Biochemist: The target is an AtpZ/AtpI family protein from an Armatimonadota bacterium, possibly just one domain of it. The site is a largely helical, hydrophobic surface.

Target sequence: MAGGDYGWMRKAGIASSIGITMVASVLIGWYVGSWLDGKLGSSPWLMLVGTLLGVAAGFIEMANIARRLSGDE

Starting binder, an 87-residue minibinder: HDDEEEEEEELLELIEAALEEATRLHGVAEHVLGRIIDQVVRRAKENGASPDIIAFVRRILEMAEEPMDDAFVDVIEILEEEKAALA

Modelled complex:
Amino acid sequence: MAGGDYGWMRKAGIASSIGITMVASVLIGWYVGSWLDGKLGSSPWLMLVGTLLGVAAGFIEMANIARRLSGDE
Amino acid sequence: HDDEEEEEEELLELIEAALEEATRLHGVAEHVLGRIIDQVVRRAKENGASPDIIAFVRRILEMAEEPMDDAFVDVIEILEEEKAALA
């Protein structure tokens, strides 16, 4: 970027992405699952599944970010 | 080059602002995730889910807290190290 070494900026950005992605994935999964439970009368099952899928998605994204840190892309 | 002193002061100010924001976001993220865990557990109990299922889901959700918390701690440590390097 602006001429200095950007290692700290890249690391901070990547770590921020992990934290934000984990929360966002879980939040989205929980919200959608809860909403569908209300519409389908399947409470609490879609909430549980949605939230668990959110966690899984967050871990998968974290693994993808770790591969980027290794310099493969 | 010798003109970089002004840029270092601007970068230091940016880093301090980023530290403040990272601390605030960490608190918000922890609060949001904690609220989700509480709601999931509470709603599952109210709908008669077995204690074994509740414990499993709670454990999985609490596992998500660790990488989230570690990520924000890492951000803060990175920013603190860079601040110290510029001081």

Structural biologist: The binder sets two helices against that surface. Every structure and outcome here is computed, not measured. Each candidate is compared with the parent, the best design up to that point.

Biochemist: What happens with I15L and I36Q, both in the binder's first helix?

Structural biologist: That candidate is predicted to bind worse. In the parent, I15 touches target W8, and I36 sits against target V26, L27 and W30. A polar glutamine probably suits that greasy patch poorly, but the candidate has no reliable pose, and either mutation could be responsible.

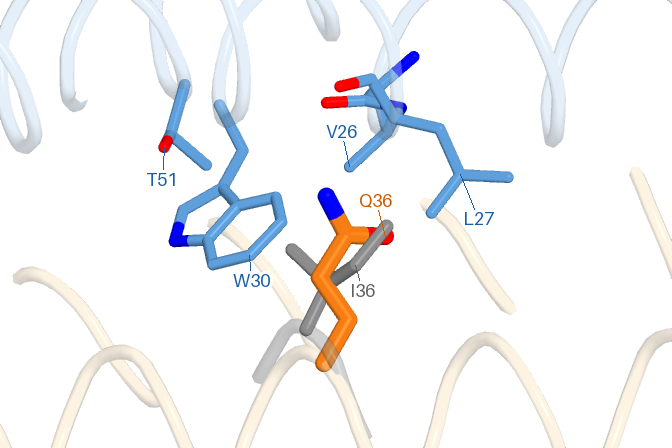
I36Q beside target V26, L27, W30 and T51, with the old side chain gray, the new one orange and target residues blue. Dashes in these pictures mark polar contacts in a single prediction; the text goes by what most predictions agree on, which may be fewer bonds.

Biochemist: And F72L, V75A and I78T in the second helix?

Structural biologist: It scores below the parent. The original residues cover target G19, A15 and S16, and W8, K11 and A12, respectively. Shrinking them together may remove too much nonpolar surface, though the binder's placement becomes too uncertain to tell.

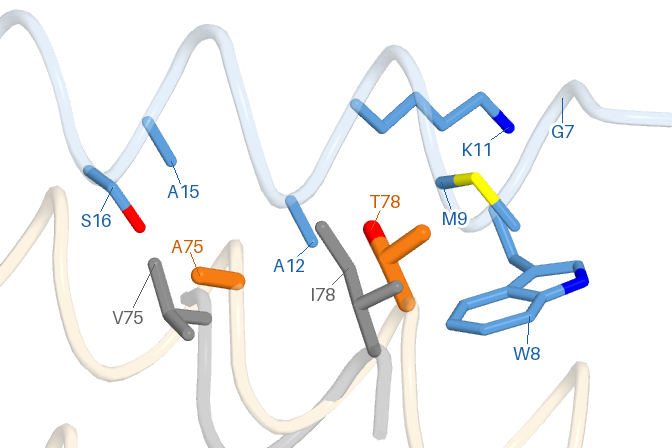
I78T and V75A, overlaid on the parent's pose, near target W8, K11, A12, A15 and S16.

Biochemist: What about Q39D?

Structural biologist: It is a better predicted binder and becomes the parent. Glutamine simply leans on target W30; aspartate keeps that contact and adds a hydrogen bond, plausibly accepting it from the indole NH. That seems to outweigh a lost hydrogen bond between binder N47 and target S43.

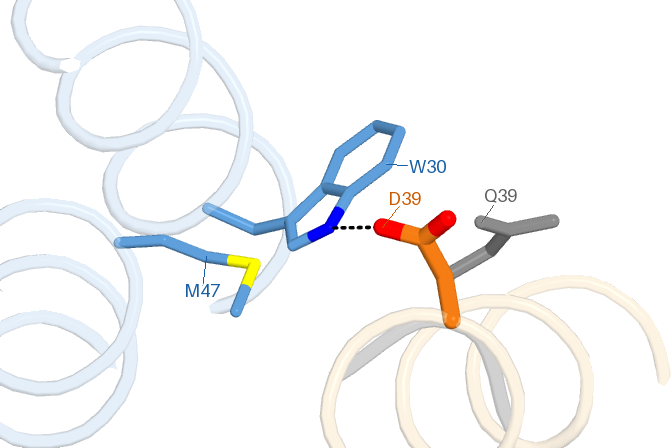
Q39D with target W30 and M47.

Biochemist: R43Y with A44L?

Structural biologist: The pair is predicted to bind far worse, with no dependable pose. Binder R43 hydrogen-bonds to target S34 and lies along target M47, while A44 only grazes target P44, M47 and L48. Tyrosine may lack arginine's flexible reach, or leucine may crowd its neighbors.

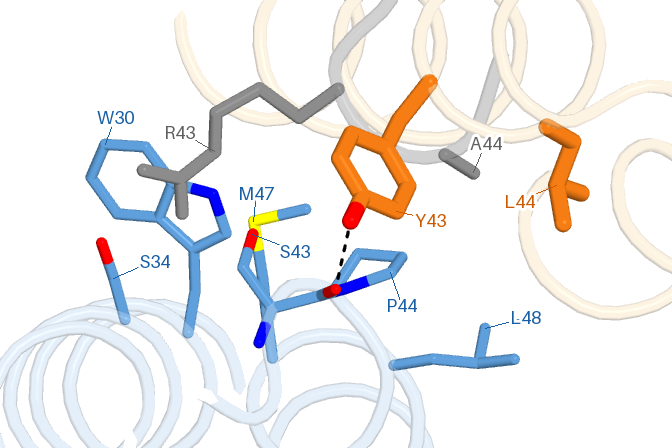
R43Y and A44L among target W30, S34, S43, P44, M47 and L48.

Biochemist: How do A44F, A64F and E82W fare?

Structural biologist: They score below the parent. Binder A44 is near target P44, A64 nestles against target M22 and V55, and E82 hydrogen-bonds to target W8. Aromatic rings may not fit where the alanines sit, but without a trustworthy pose that remains a guess.

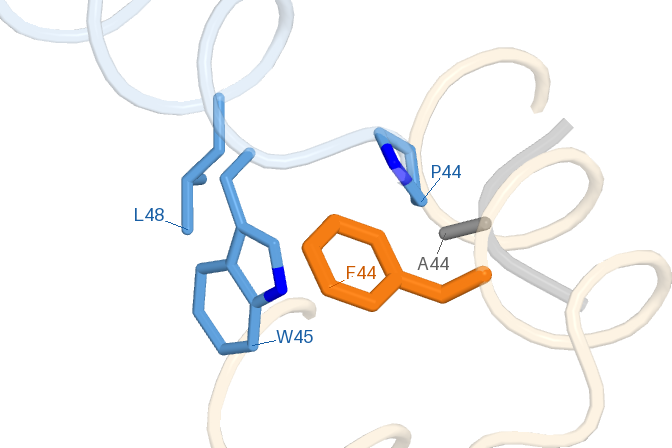
A44F near target P44, W45 and L48.

Biochemist: V75A with E80K?

Structural biologist: This candidate is predicted to bind better, and both mutations are kept. A75 retains target A15 and S16 and adds A12, while binder F72, L79 and A44 gain target I20, A12 and P44, respectively. The smaller side chain may let the helices settle closer. Position 80 makes no lasting contact either way, though its charge reversal could contribute.

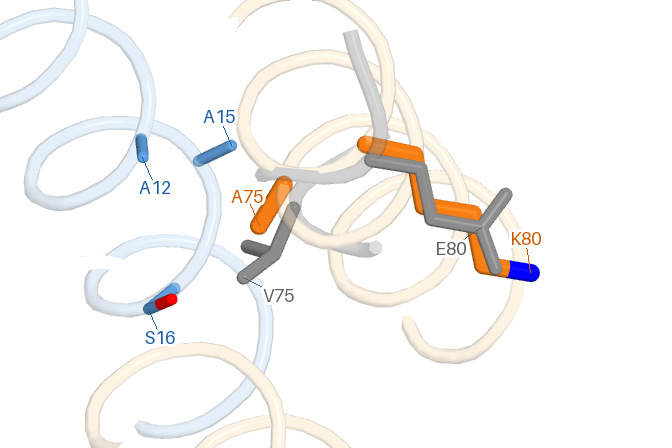
V75A and E80K, with target A12, A15 and S16.

Biochemist: H31R and E82K?

Structural biologist: That is a poorer predicted binder. Position 31 stays off the target, lysine rests on target W8 as glutamate does, and binder A44 loses target P44. These small differences don't explain the drop.

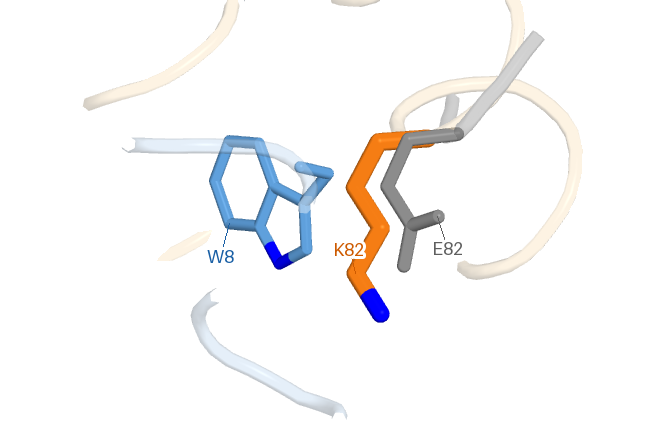
E82K beside target W8.

Biochemist: What do E7Y, L14F and L61V do?

Structural biologist: The candidate scores level with the parent, which stays. Y7 finds no stable partner. F14 firms up a faint contact with target W8, and binder F56 gains target L52, but the shorter V61 only brushes target T51, where leucine packs properly. Gains and losses may cancel.

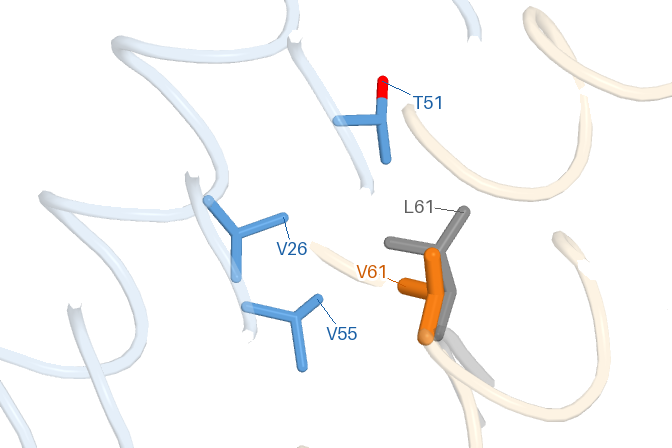
L61V with target V26, T51 and V55.

Biochemist: I15M plus I78S?

Structural biologist: It scores far below the parent. M15 still touches target W8, but S78 trades isoleucine's packing against target W8, K11 and A12 for a hydrogen bond to K11. The binder shifts, and despite new contacts elsewhere, its I36 and D39 both lose target W30. The hydrogen bond seems a poor exchange, although M15 may share the blame.

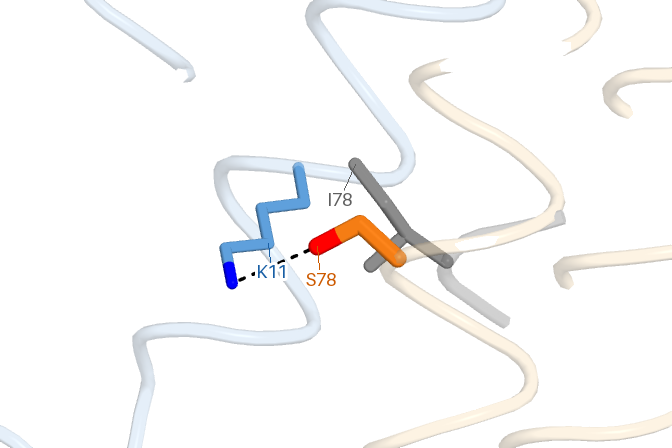
I78S near target K11, with the old binder overlaid on the new pose.

Biochemist: And P67A alone?

Structural biologist: It is predicted to bind better and is carried forward. Alanine touches target F59 and M62 just as proline does; binder F72 gains target S16, and A44 loses target P44. The benefit may come from a more regular second helix, since alanine restores the backbone NH that proline lacks.

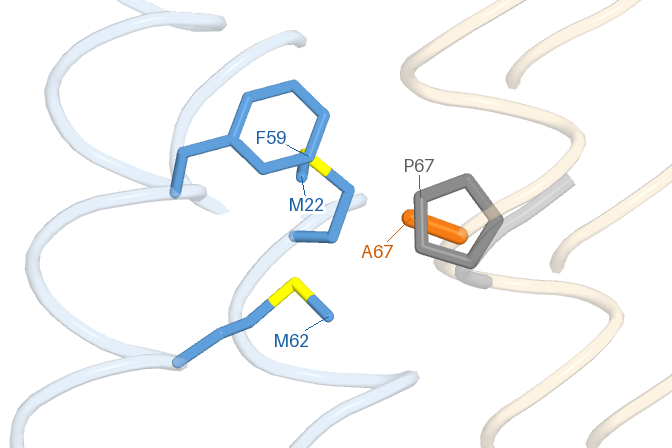
P67A with target M22, F59 and M62.

Biochemist: N47A with E82K?

Structural biologist: Predicted binding is about unchanged, so neither is adopted. A47 keeps target P44 but loses S43, and K82 keeps target W8 without glutamate's hydrogen bond. Small gains and losses elsewhere appear to balance.

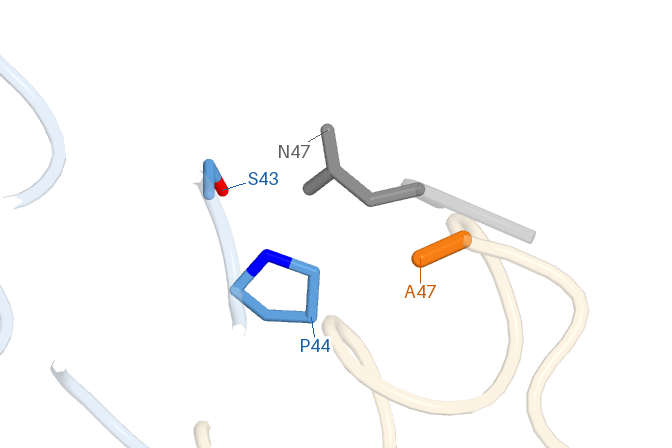
N47A beside target S43 and P44.

Biochemist: What about I36A?

Structural biologist: It is a much poorer predicted binder and has no convincing pose. Isoleucine spans target V26, L27 and W30, which a methyl group presumably cannot do. This lone mutation, consistent with the I36Q candidate, suggests that the patch needs a sizable hydrophobic partner.

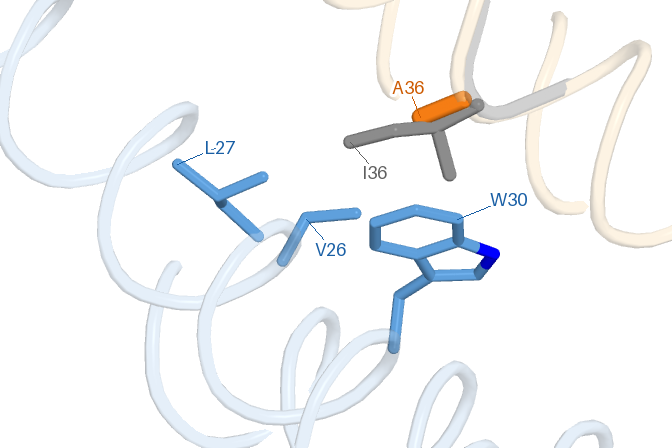
I36A, overlaid on the parent's pose, with target V26, L27 and W30.

Biochemist: A29G and A49V?

Structural biologist: Together they score above the parent and replace it. Position 29 skims target V23 either way. In the binder's loop, A49 hardly reaches target P44, whereas valine packs against both P44 and W45, though binder N47 loses target S43. The added nonpolar contact is the likelier cause, but neither mutation is tested alone.

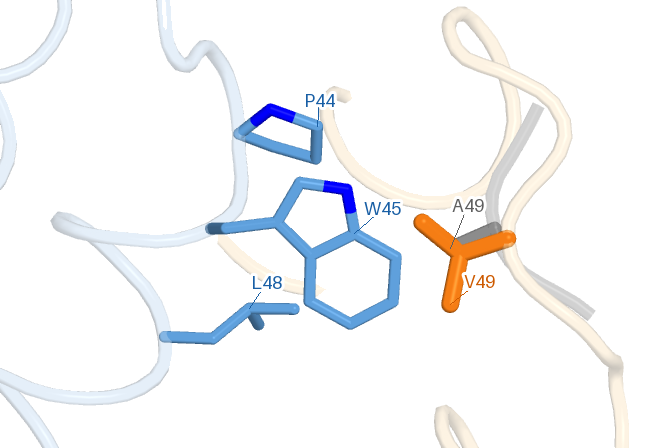
A49V with target P44, W45 and L48.

Biochemist: N47K with I78A?

Structural biologist: This one is predicted to bind worse. Lysine preserves the contact with target P44, but A78 lets go of target W8, K11 and A12. Like the threonine and serine candidates, it points to a need for nonpolar bulk at 78, though each carries other mutations.

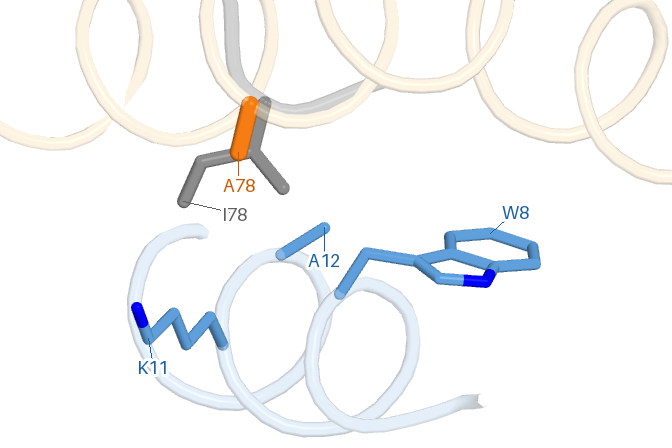
I78A with target W8, K11 and A12.

Biochemist: L14M, A44E and E82Q?

Structural biologist: They score well below the parent, and no pose is credible. The original L14 and A44 lightly touch target M9 and P44, respectively, and E82 rests on target W8. Every candidate that enlarges A44 does poorly, so space may be tight there, but the cause isn't isolated.

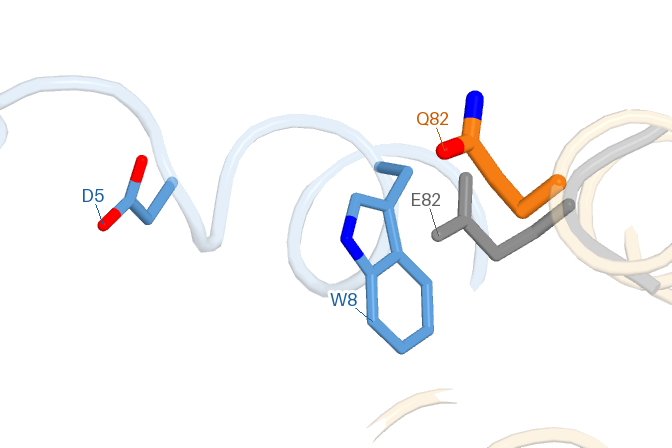
E82Q near target D5 and W8.

Biochemist: What does L25Q do?

Structural biologist: It is predicted to bind much worse. Leucine packs against target I20, while glutamine only grazes S16 and I20. Binder L33, M68 and F72 also lose target V23, M22 and G19, respectively, suggesting that in this parent the leucine steadies the surrounding packing.

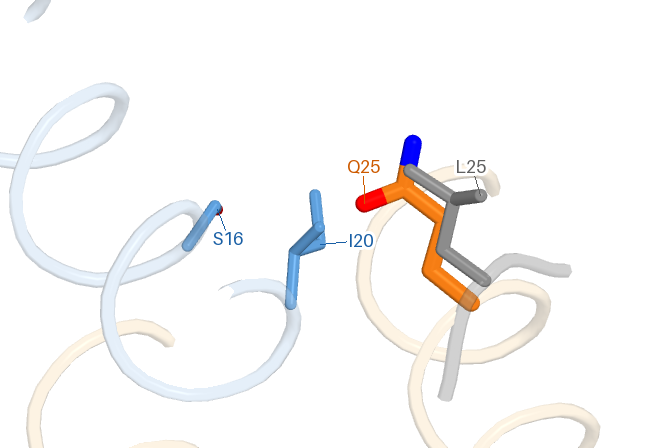
L25Q with target S16 and I20.

Biochemist: And L25Q together with I60N and E82K?

Structural biologist: That combination is a better predicted binder and becomes the parent. Here Q25 does pack against target I20. N60 keeps target L52 but gives up V55, and binder F56 gains L52. K82 stays on target W8 and forms a salt bridge with target D5, which may help. Yet earlier E82K candidates show neither that bridge nor a gain, and L25Q alone does badly, so the effect appears to depend on the combination.

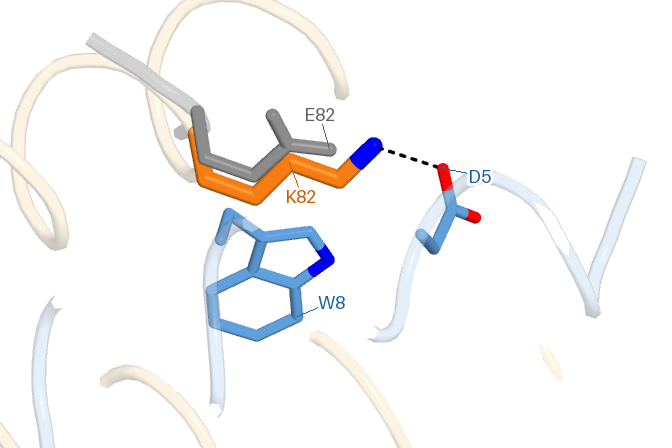
E82K with target D5 and W8.

Biochemist: E4A and E65K?

Structural biologist: The candidate scores about the same and is not kept. Neither position holds a contact with the target before or after, which fits the indifference to their charge.

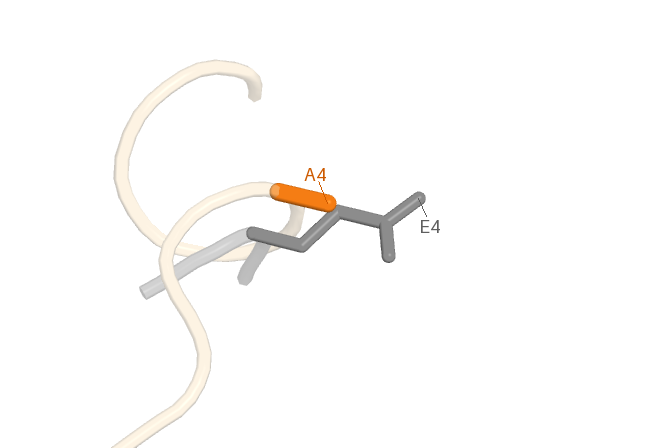
E4A, with no target residue close enough to draw.

Biochemist: Which design comes out best overall?

Structural biologist: The one carrying L25Q, A29G, Q39D, A49V, I60N, P67A, V75A, E80K and E82K. It is predicted to bind far better than the start, and its interface is modelled with confidence.

Final sequence: HDDEEEEEEELLELIEAALEEATRQHGVGEHVLGRIIDDVVRRAKENGVSPDIIAFVRRNLEMAEEAMDDAFVDAIEILKEKKAALA

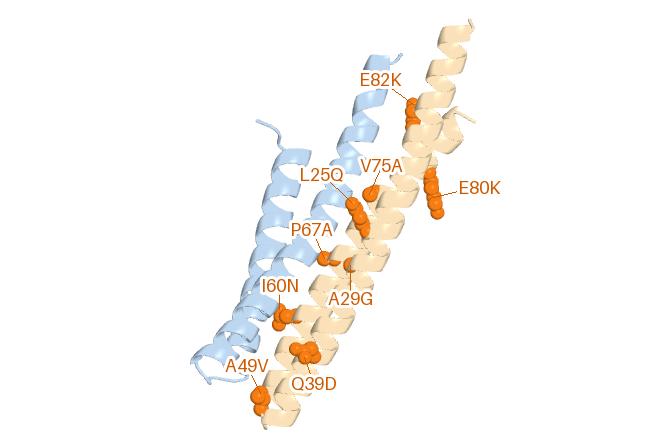
The final complex, with the target pale blue, the binder pale orange and side chains that differ from the start as orange spheres.

Biochemist: So what does this target want from a binder?

Structural biologist: The predictions favor a long hydrophobic interface with a few well-placed polar contacts. Single mutations support isoleucine at binder position 36 against target V26, L27 and W30, aspartate at 39 for a hydrogen bond to W30, and alanine over proline at 67.

Combined mutations suggest keeping I78 against target W8, K11 and A12, and R43 reaching target S34. They also favor valine at 49 against target P44 and W45, a small residue at 75 facing target A12, A15 and S16, and lysine at 82 when it can pair with target D5.

The predictions argue against trimming 36 or 78 or making them polar, and more tentatively against enlarging 44 or 64. Position 25 is better left as leucine unless glutamine comes with N60 and K82.